Antibody replacements against an EVE domain-containing protein

Target, an EVE domain-containing protein (residues unprefixed): MNYWLLKTEPEEYSWDDLIKDKKGIWDGVKGNQALNNISRIQIGDRVFIYHTGKERSIIGTAEITSDPYPDPTEKDNKYLVFQLVPTAKLERPVSLQKIKELANDDSDEEKDILKNWELVRQPRLSIVPVTYEQWKKVIDVSSNGSIR

Starting antibody Fv (heavy chain H:, light chain L:, each numbered sequentially): VH: DVQLQESGPSLVKPSQTLSLTCSVTGDSLIGGYWSWIRKFPGNRLEYMGYVDYNGKADYNPSLKSRISITRDTSKNQYYLDLNSVTTEDTATYYCANGYLSYWGQGTLVTVSA VL: DIVLTQSPATLSVTPGNSVSLSCRASQSVDNYLHWYQQKSHESPRLLIKYTRVRNSGIPSRFRGRGRGTRFRLSINSVETEDFGMYFCQQSNDEPYTFGGGTKLEIK

The two are predicted to dock like this:
């Protein structure tokens, strides 16, 4: 099982839209590194949903419900899409600002977990790999010690 | 780990309202979907409805005029009210999370005069 | 409502042998088909989600396959703890619906 973070503009497709839809197709990804990451996504993988723009925050979680496949609306087979369902809204959104603060906190024994994360280091990457340790840290921050 | 437990009366008279409580531990109601399911004699399962992370409910159309699912996030509980019951509502009632991956133990409710 | 038809209603097997349980949907449910086990006096237990993804803690002898309207649950080398009821459930369309079940019993 792998973990990922998916970036979306909430004005175009928000967490609330995914909840309303009950199930969705993640499409429109054009960047080469992001498409390479999509090619590694598998059914059963877990993801964070991240709102870009003003919010810049992790809002909720979802689960991948298909392997990646060519977008049927595109002529070029390199444009991959996949299906997902929402799983939970985080108790508290986890902002990029909070993540960067924790990544630079010299008193935090786990700061290197977040410091090396592509979410911090590659702000333009829209499909971001997440390690299990990064996943756990975000969940802990969102719950203030409570498990969602 | 997430745990769910149903509570409420085991016997309800026809025409009354069946009221059940689901107590959730190990997770917050705020972040998820929370469902009610019932199992009739003869092993037939029926999905009744859910309450979502915003507190909005959605119901099986077959029950829509009689059912209410609500929550109290301060108690970490959610509730089933089923109005105007008949003997055909006799079933084991389960609460479960939205994935149906965590289920309560179930509570048998008998509707009888 | 999407009707899920499970067959056979009862399946008798000697431990160590393998079985396959069938679930047919009245219309496509894509891969949004799930399998549950329920033993006597227990709550349902999620085995397989989204056709083929084993839930956490589920032994590898349980395998799901299918797409659209036809689905199967395979149990390789049935163990004595596997006897009980098996239900399929779809989450493609609301309301979610369950199949009528297959009873797996010792031969």
């Amino acid at each position: 099982m792998n973990y990922w973070l998916l970036k979306t503009e909430p004005e175009e497709y928000s967490w609330d839209d995914l909840i309303k839809d009950k199930k969705g197709i993640w499409d429109g990804v054009k960047g080469n590194q992001a498409l390479n990451n999509i090619s590694r996504i598998q059914i059963g993988d877990r993801v964070f949903i991240y709102h870009t723009g003003k919010e810049r925050s992790i809002i909720g979680t979802a689960e991948i419900t298909s392997d990646p496949y060519p977008d049927p609306t595109e002529k070029d087979n390199k444009y991959l899409v996949f299906q997902l369902v929402p799983t939970a809204k985080l108790e508290r959104p986890v902002s990029l600002q909070k993540i960067k603060e924790l990544a630079n906190d010299d008193s935090d024994e786990e700061k290197d977990i977040l410091k090396n994360w592509e979410l911090v280091r590659q702000p333009r990457l829209s499909i971001v790999p997440v390690t299990y340790e990064q996943w756990k840290k975000v969940i802990d921050v969102s719950s203030n010690g409570s498990i969602r | 780990d997430v745990q769910l437990q149903e509570s409420g009366p085991s016997l309800v008279k026809p025409s009354q309202t069946l009221s059940l409580t689901c107590s959730v531990t190990g997770d917050s109601l705020i972040g998820g979907y929370w469902s009610w399911i019932r199992k009739f004699p003869g092993n037939r399962l029926e999905y009744m409805g859910y309450v979502d992370y915003n507190g909005k409910a959605d119901y099986n159309p077959s029950l829509k005029s009689r059912i209410s699912i609500t929550r109290d996030t301060s108690k970490n509980q959610y509730y089933l009210d089923l109005n105007s019951v008949t003997t055909e509502d006799t079933a084991t009632y389960y609460c479960a999370n939205g994935y149906l991956s965590y289920w309560g133990q179930g509570t048998l409710v008998t509707v009888s005069a | 409502d999407i009707v899920l038809t499970q067959s056979p209603a009862t399946l008798s097997v000697t431990p160590g042998n393998s079985v396959s349980l069938s679930c047919r949907a009245s219309q496509s449910v894509d891969n949004y088909l799930h399998w549950y086990q329920q033993k006597s006096h227990e709550s349902p237990r999620l085995l397989i989600k989204y056709t083929r993804v084993r839930n956490s803690g589920i032994p590898s002898r349980f395998r799901g396959r299918g797409r659209g309207t036809r689905f199967r649950l395979s149990i390789n080398s049935v163990e004595t703890e596997d006897f009980g009821m098996y239900f399929c459930q779809q989450s493609n369309d609301e309301p979610y619906t369950f199949g009528g079940g297959t009873k797996l019993e010792i031969k």

All structures and effects on binding come from computational prediction, and none was measured.

1. Problem: What does H:Y53H in CDR-H2 do to the starting design? Solution: Predicted affinity is lower. The tyrosine hydrogen-bonds to W15 and D16 and rests against W15, I19 and K89. Histidine keeps only I19, probably because it is shorter, and new contacts between H:Y99 and P86 do not compensate.

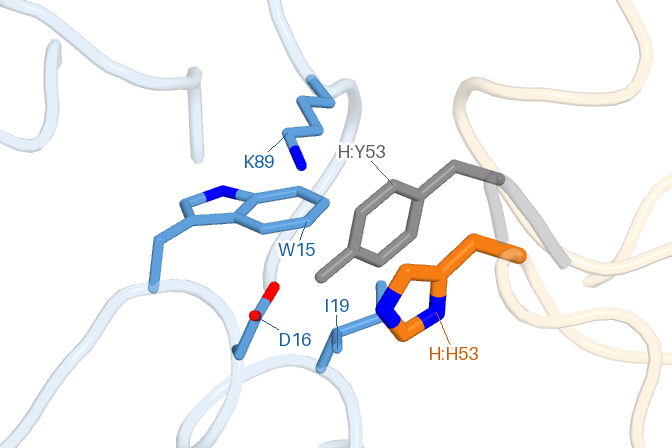
H:Y53H beside W15, D16, I19 and K89, with the old side chain gray, the new one orange and target residues blue. Here and below, any dashes link polar atoms that lie close in one sampled model; some don't hold up in repeat predictions, and the text doesn't count them.

2. Problem: How does the starting design respond to L:D30N+L:N31V in CDR-L1? Solution: Predicted binding is greatly reduced. L:D30 hydrogen-bonds to Q83 and L:N31 to the T65 backbone, whereas the variant cannot be placed reliably. Valine's side chain cannot hydrogen-bond, but either replacement could be responsible.

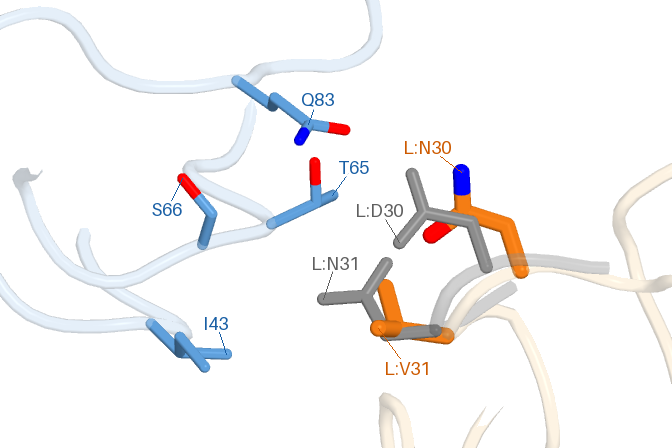
L:D30N+L:N31V near I43, T65, S66 and Q83.

3. Problem: What follows from L:N92T in CDR-L3? Solution: It is predicted to destabilize the complex severely. Asparagine hydrogen-bonds to K23 through both backbone and side chain. Threonine yields no dependable pose; branching next to the backbone may suit this spot poorly.

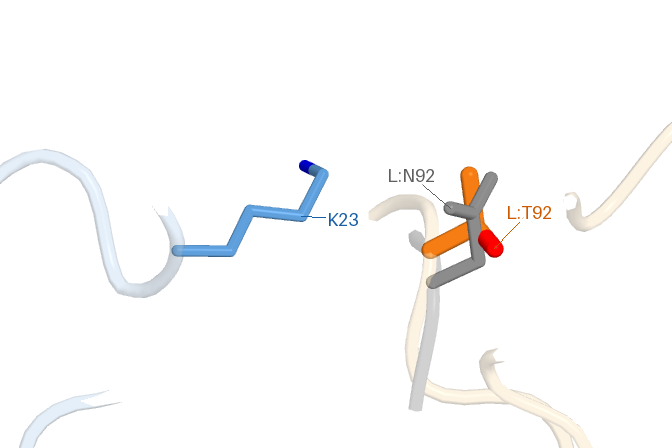
L:N92T beside K23.

4. Problem: How does H:G31F in CDR-H1 fare? Solution: It is predicted to be very damaging. The glycine forms a backbone-to-backbone hydrogen bond with K89. With phenylalanine the binding mode becomes uncertain, perhaps because this close approach needs glycine's small size or flexibility.

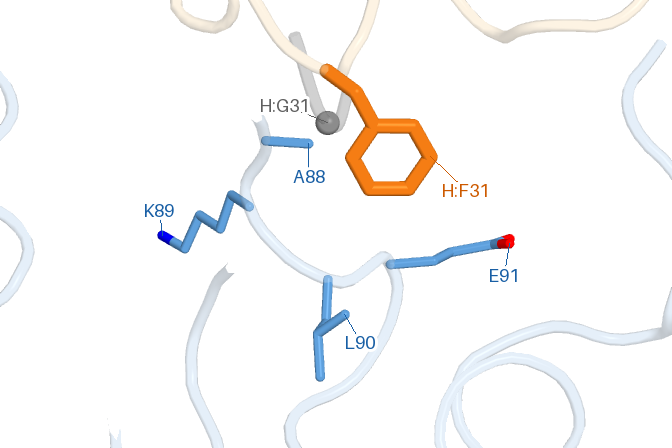
H:G31F near A88, K89, L90 and E91.

5. Problem: What is the effect of H:D27W, also in CDR-H1? Solution: This design is predicted to bind much more weakly. The aspartate only grazes I147, yet the variant has no reliable placement. So faint a contact does not explain the loss.

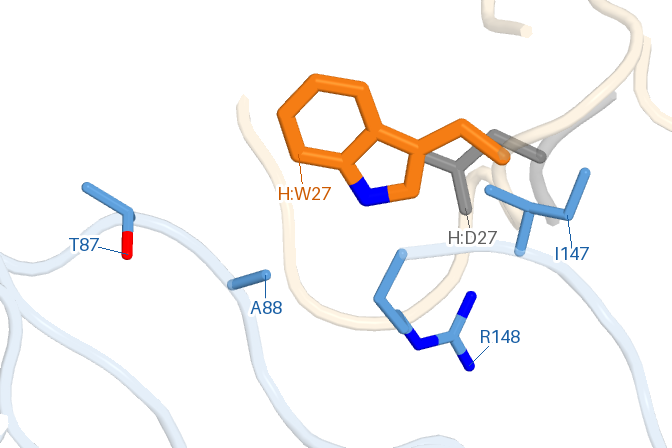
H:D27W near T87, A88, I147 and R148.

6. Problem: What happens with L:Y32N in CDR-L1? Solution: Predicted affinity is far lower. The tyrosine lies against K23, T65 and V85 and hydrogen-bonds to T65 and Q83. Asparagine gives no trustworthy pose, and probably lacks the reach and surface to do both jobs.

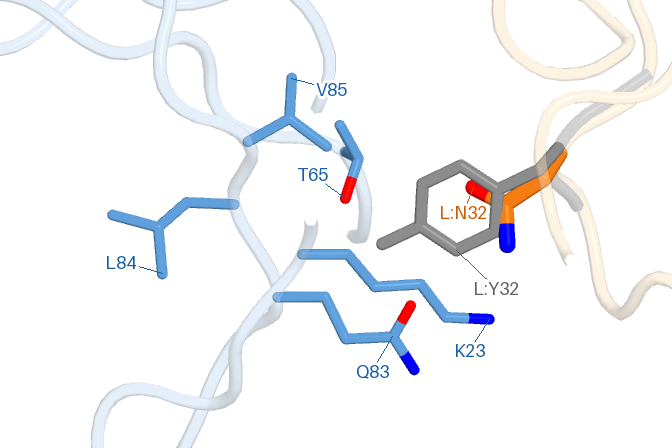
L:Y32N among K23, T65, Q83 and V85.

7. Problem: How does L:N31Q in CDR-L1 compare with the starting design? Solution: Predicted binding is improved. Glutamine keeps the hydrogen bond to the T65 backbone and adds one to Q83, plausibly through its extra length. Elsewhere, L:Y32 loses V85, while H:Y99 settles against V85 and P86 and bonds to the P86 backbone. This becomes the best design so far.

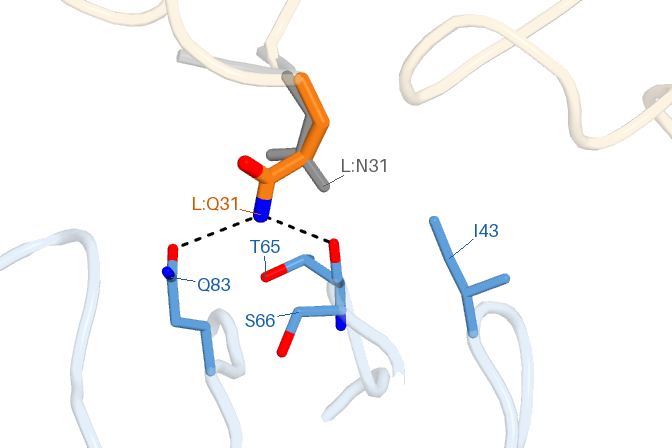
L:N31Q near I43, T65, S66 and Q83.

8. Problem: What does adding H:Y33F+L:N92F, in CDR-H1 and CDR-L3, do to design 7? Solution: The pair is predicted to stabilize the complex. H:Y33 hydrogen-bonds to the I19 backbone and touches I19 and K22; phenylalanine has no lasting contact there. L:F92 keeps the backbone bond to K23 and trades the side-chain bond for packing, which may suit lysine's long hydrocarbon stem. L:Y50 loses a hydrogen bond to E63. Neither replacement can be credited alone, and both are carried forward.

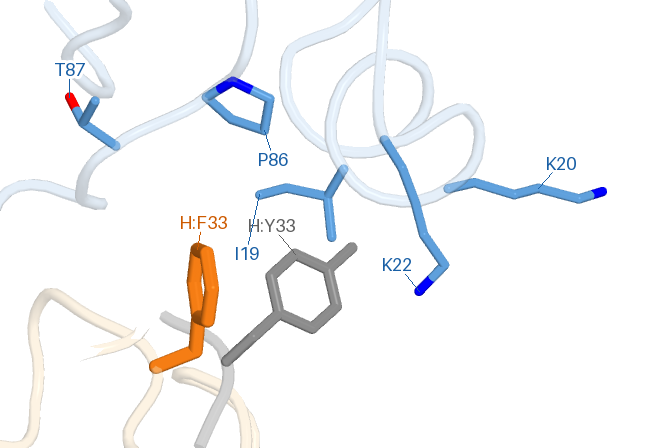
H:Y33F near I19, K20, K22, P86 and T87.

9. Problem: How does design 8 respond to L:Y50R+L:F92G, in CDR-L2 and CDR-L3? Solution: Predicted binding is sharply reduced. The original rings cover E63 and T65 (L:Y50) and K23 (L:F92, which also bonds to it through the backbone). Without them the pose is unresolved, and this design cannot show which loss matters more.

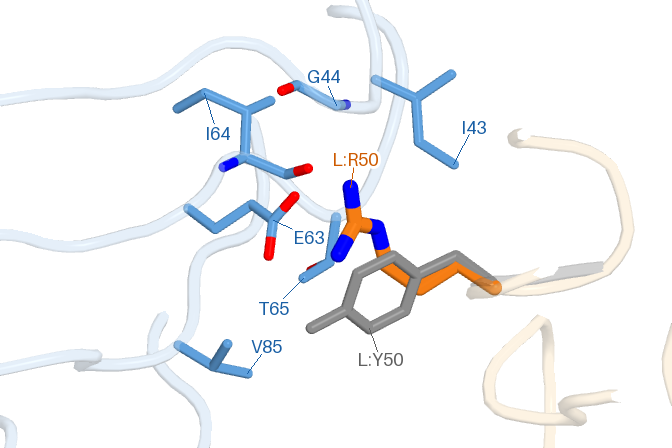
L:Y50R near I43, G44, E63, T65 and V85.

10. Problem: What does H:G32V in CDR-H1 do to design 8? Solution: The variant is predicted to bind more tightly. Glycine makes no persistent contact, whereas valine nestles among W15, I19, P86, T87 and A88 and forms a backbone-to-backbone hydrogen bond with T87. It appears to fill a vacant, largely nonpolar hollow. The K89 backbone bond passes from H:G31 to H:I30, and H:F33 now meets K22. This becomes the best design so far.

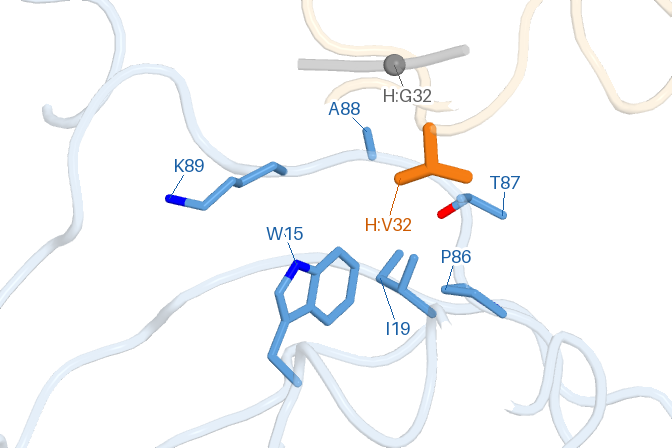
H:G32V among W15, I19, P86, T87, A88 and K89.

11. Problem: What comes of L:E94I in CDR-L3 of design 10? Solution: Predicted binding is essentially unchanged. Glutamate only brushes K22 and isoleucine makes no stable contact, so this charge seems to contribute little. The replacement is not kept.

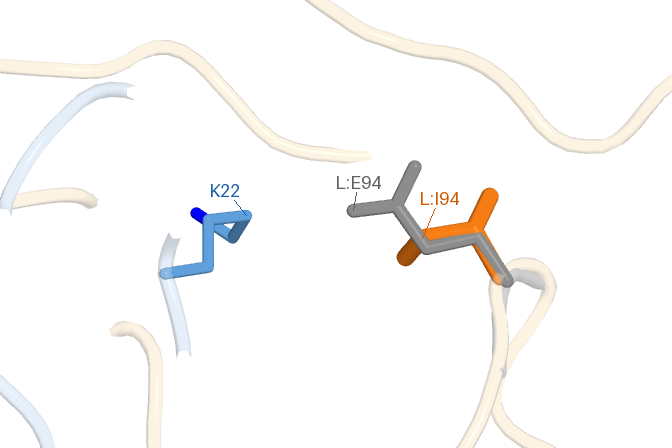
L:E94I near K22.

12. Problem: How does H:V32M+L:Q31T, in CDR-H1 and CDR-L1, compare with design 10? Solution: Predicted affinity is lower. Methionine merely skims T87 and A88, giving up valine's packing and backbone bond, and H:I30 loses its K89 bond and E91 contact. Threonine keeps the T65 backbone bond and touches I43, but leaves Q83 to L:D30. Methionine may be too long for the hollow, though the effects are not separated.

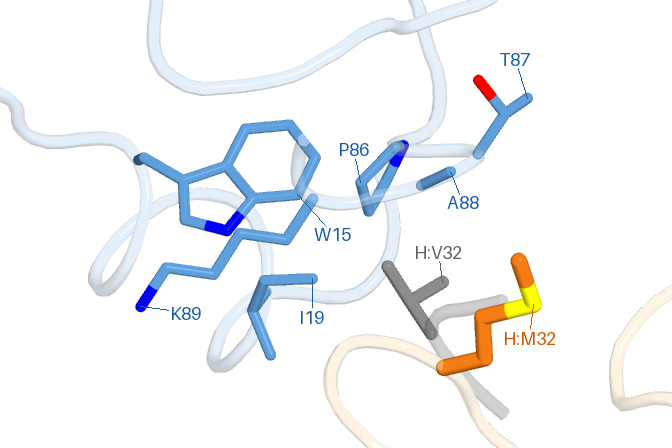
H:V32M near W15, I19, P86, T87, A88 and K89.

13. Problem: What is the result of H:D27F+H:F33E in CDR-H1? Solution: The pair is predicted to be highly damaging. Beforehand, H:D27 scarcely reaches I147 and H:F33 leans on K22; afterwards no dependable pose emerges. Glutamate could in principle pair with K22, but any benefit is hidden, and the ring at H:27 may repeat the effect of design 5.

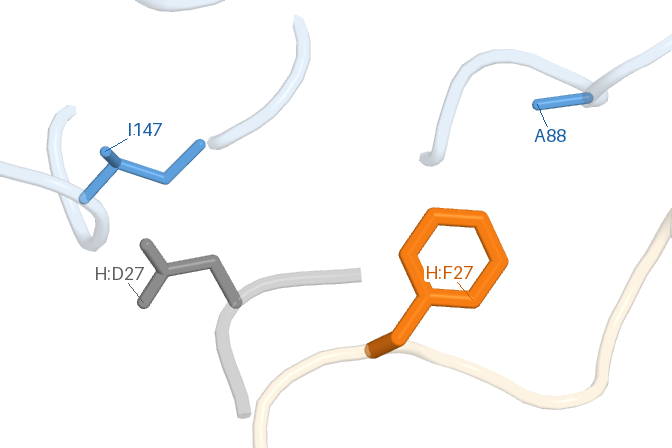
H:D27F near A88 and I147.

14. Problem: How does L:S91Y in CDR-L3 affect design 10? Solution: It is predicted to destabilize the complex greatly. Serine lightly touches K23, whereas tyrosine grazes Q33 in a shifted pose. H:I30 loses its packing with E91, H:Y50 with K22, and L:Q31 with T65. The ring probably cannot fit the original arrangement.

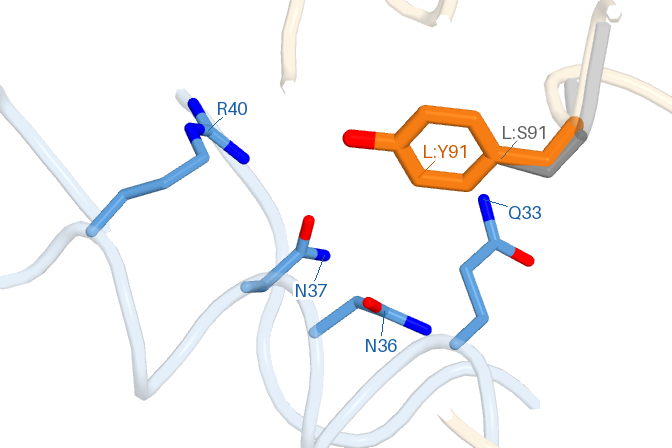
L:S91Y with Q33, N36, N37 and R40.

15. Problem: What does L:Y50R in CDR-L2 do by itself to design 10? Solution: Predicted affinity is much lower. Tyrosine spreads over I43, E63 and T65, while arginine leaves the placement uncertain. Despite the nearby E63, this patch seems to prefer a ring to another positive charge. This replacement could also account for design 9.

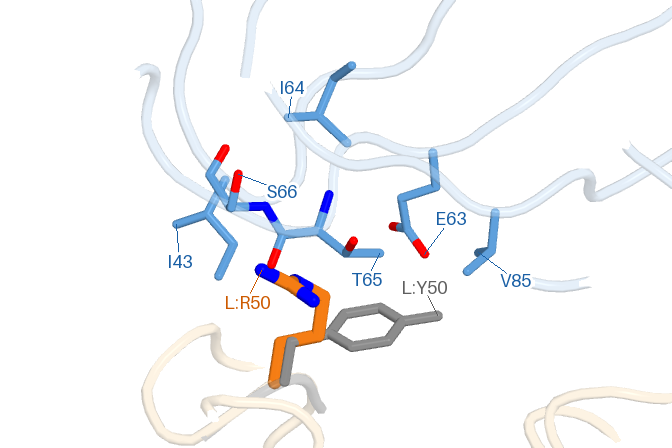
L:Y50R near I43, E63, T65 and V85.

16. Problem: How does design 10 fare with H:I30M+H:Y99V, in CDR-H1 and CDR-H3? Solution: The pair is predicted to be tolerated, with no clear gain. Methionine retains the K89 backbone bond but not isoleucine's packing against K89 and E91. Valine gives up tyrosine's contacts with V85, P86 and T87, including the P86 backbone bond, while H:F33 gains I19. The contacts do not explain why these losses cost so little. Neither replacement is kept.

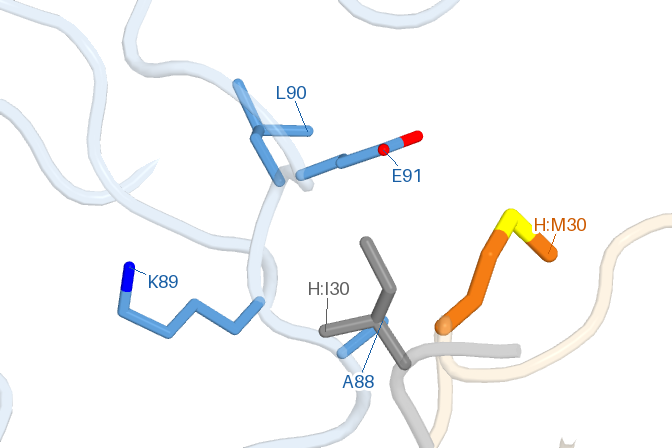
H:I30M near A88, K89, L90 and E91.

17. Problem: What follows from H:D27Y+L:E94K, in CDR-H1 and CDR-L3? Solution: The variant is predicted to bind far more weakly than design 10. The faint contacts of H:D27 with I147 and L:E94 with K22 disappear, the pose moves, and L:K49 and L:Y50 no longer lie against E63. Another ring at H:27 is suspect, but lysine could also repel K22.

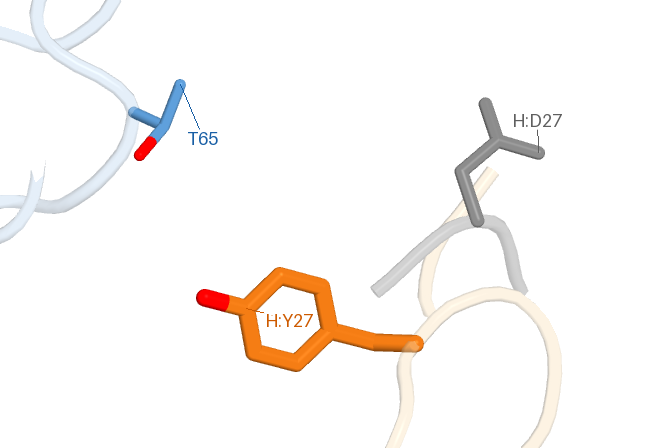
H:D27Y with T65.

The best design overall is design 10, carrying H:G32V+H:Y33F+L:N31Q+L:N92F, with a confidently modelled interface and much higher predicted affinity than the start.

Final sequence: VH: DVQLQESGPSLVKPSQTLSLTCSVTGDSLIGVFWSWIRKFPGNRLEYMGYVDYNGKADYNPSLKSRISITRDTSKNQYYLDLNSVTTEDTATYYCANGYLSYWGQGTLVTVSA VL: DIVLTQSPATLSVTPGNSVSLSCRASQSVDQYLHWYQQKSHESPRLLIKYTRVRNSGIPSRFRGRGRGTRFRLSINSVETEDFGMYFCQQSFDEPYTFGGGTKLEIK

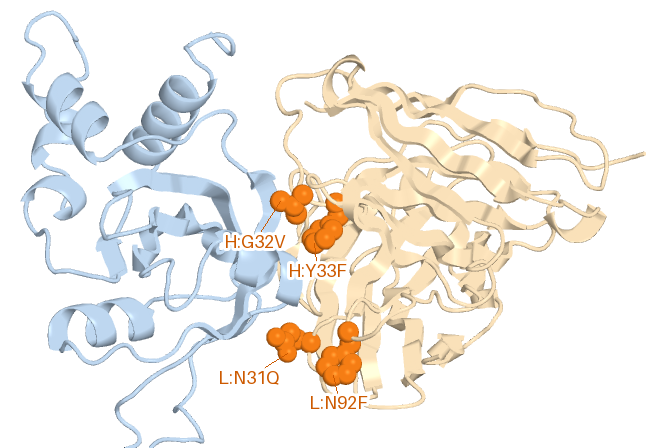
The final complex, with the target pale blue, the binder pale orange and side chains that differ from the start as orange spheres.

On the heavy chain, the predictions favor a compact hydrophobic side chain at H:32, filling the hollow between W15, I19 and P86 to A88, alongside CDR-H1 backbone bonds to T87 and K89. They also favor tyrosine at H:53, long enough to hydrogen-bond to W15 and D16.

On the light chain, they favor glutamine at L:31 to bridge T65 and Q83, and tyrosines at L:32 and L:50 to cover the surface around T65. Phenylalanine at L:92, by K23, is favored together with H:F33. The salt bridges from L:K49 to E63 and L:R52 to D67, and the contacts of H:Y50 with K22 and L:V53 with I43 and G44, are present in the final model but were never varied.

The predictions argue against large rings at H:31 and L:91, threonine at L:92 and arginine at L:50. Every design with an aromatic at H:27 also has much lower predicted affinity, so a residue with little target contact is not necessarily free to change.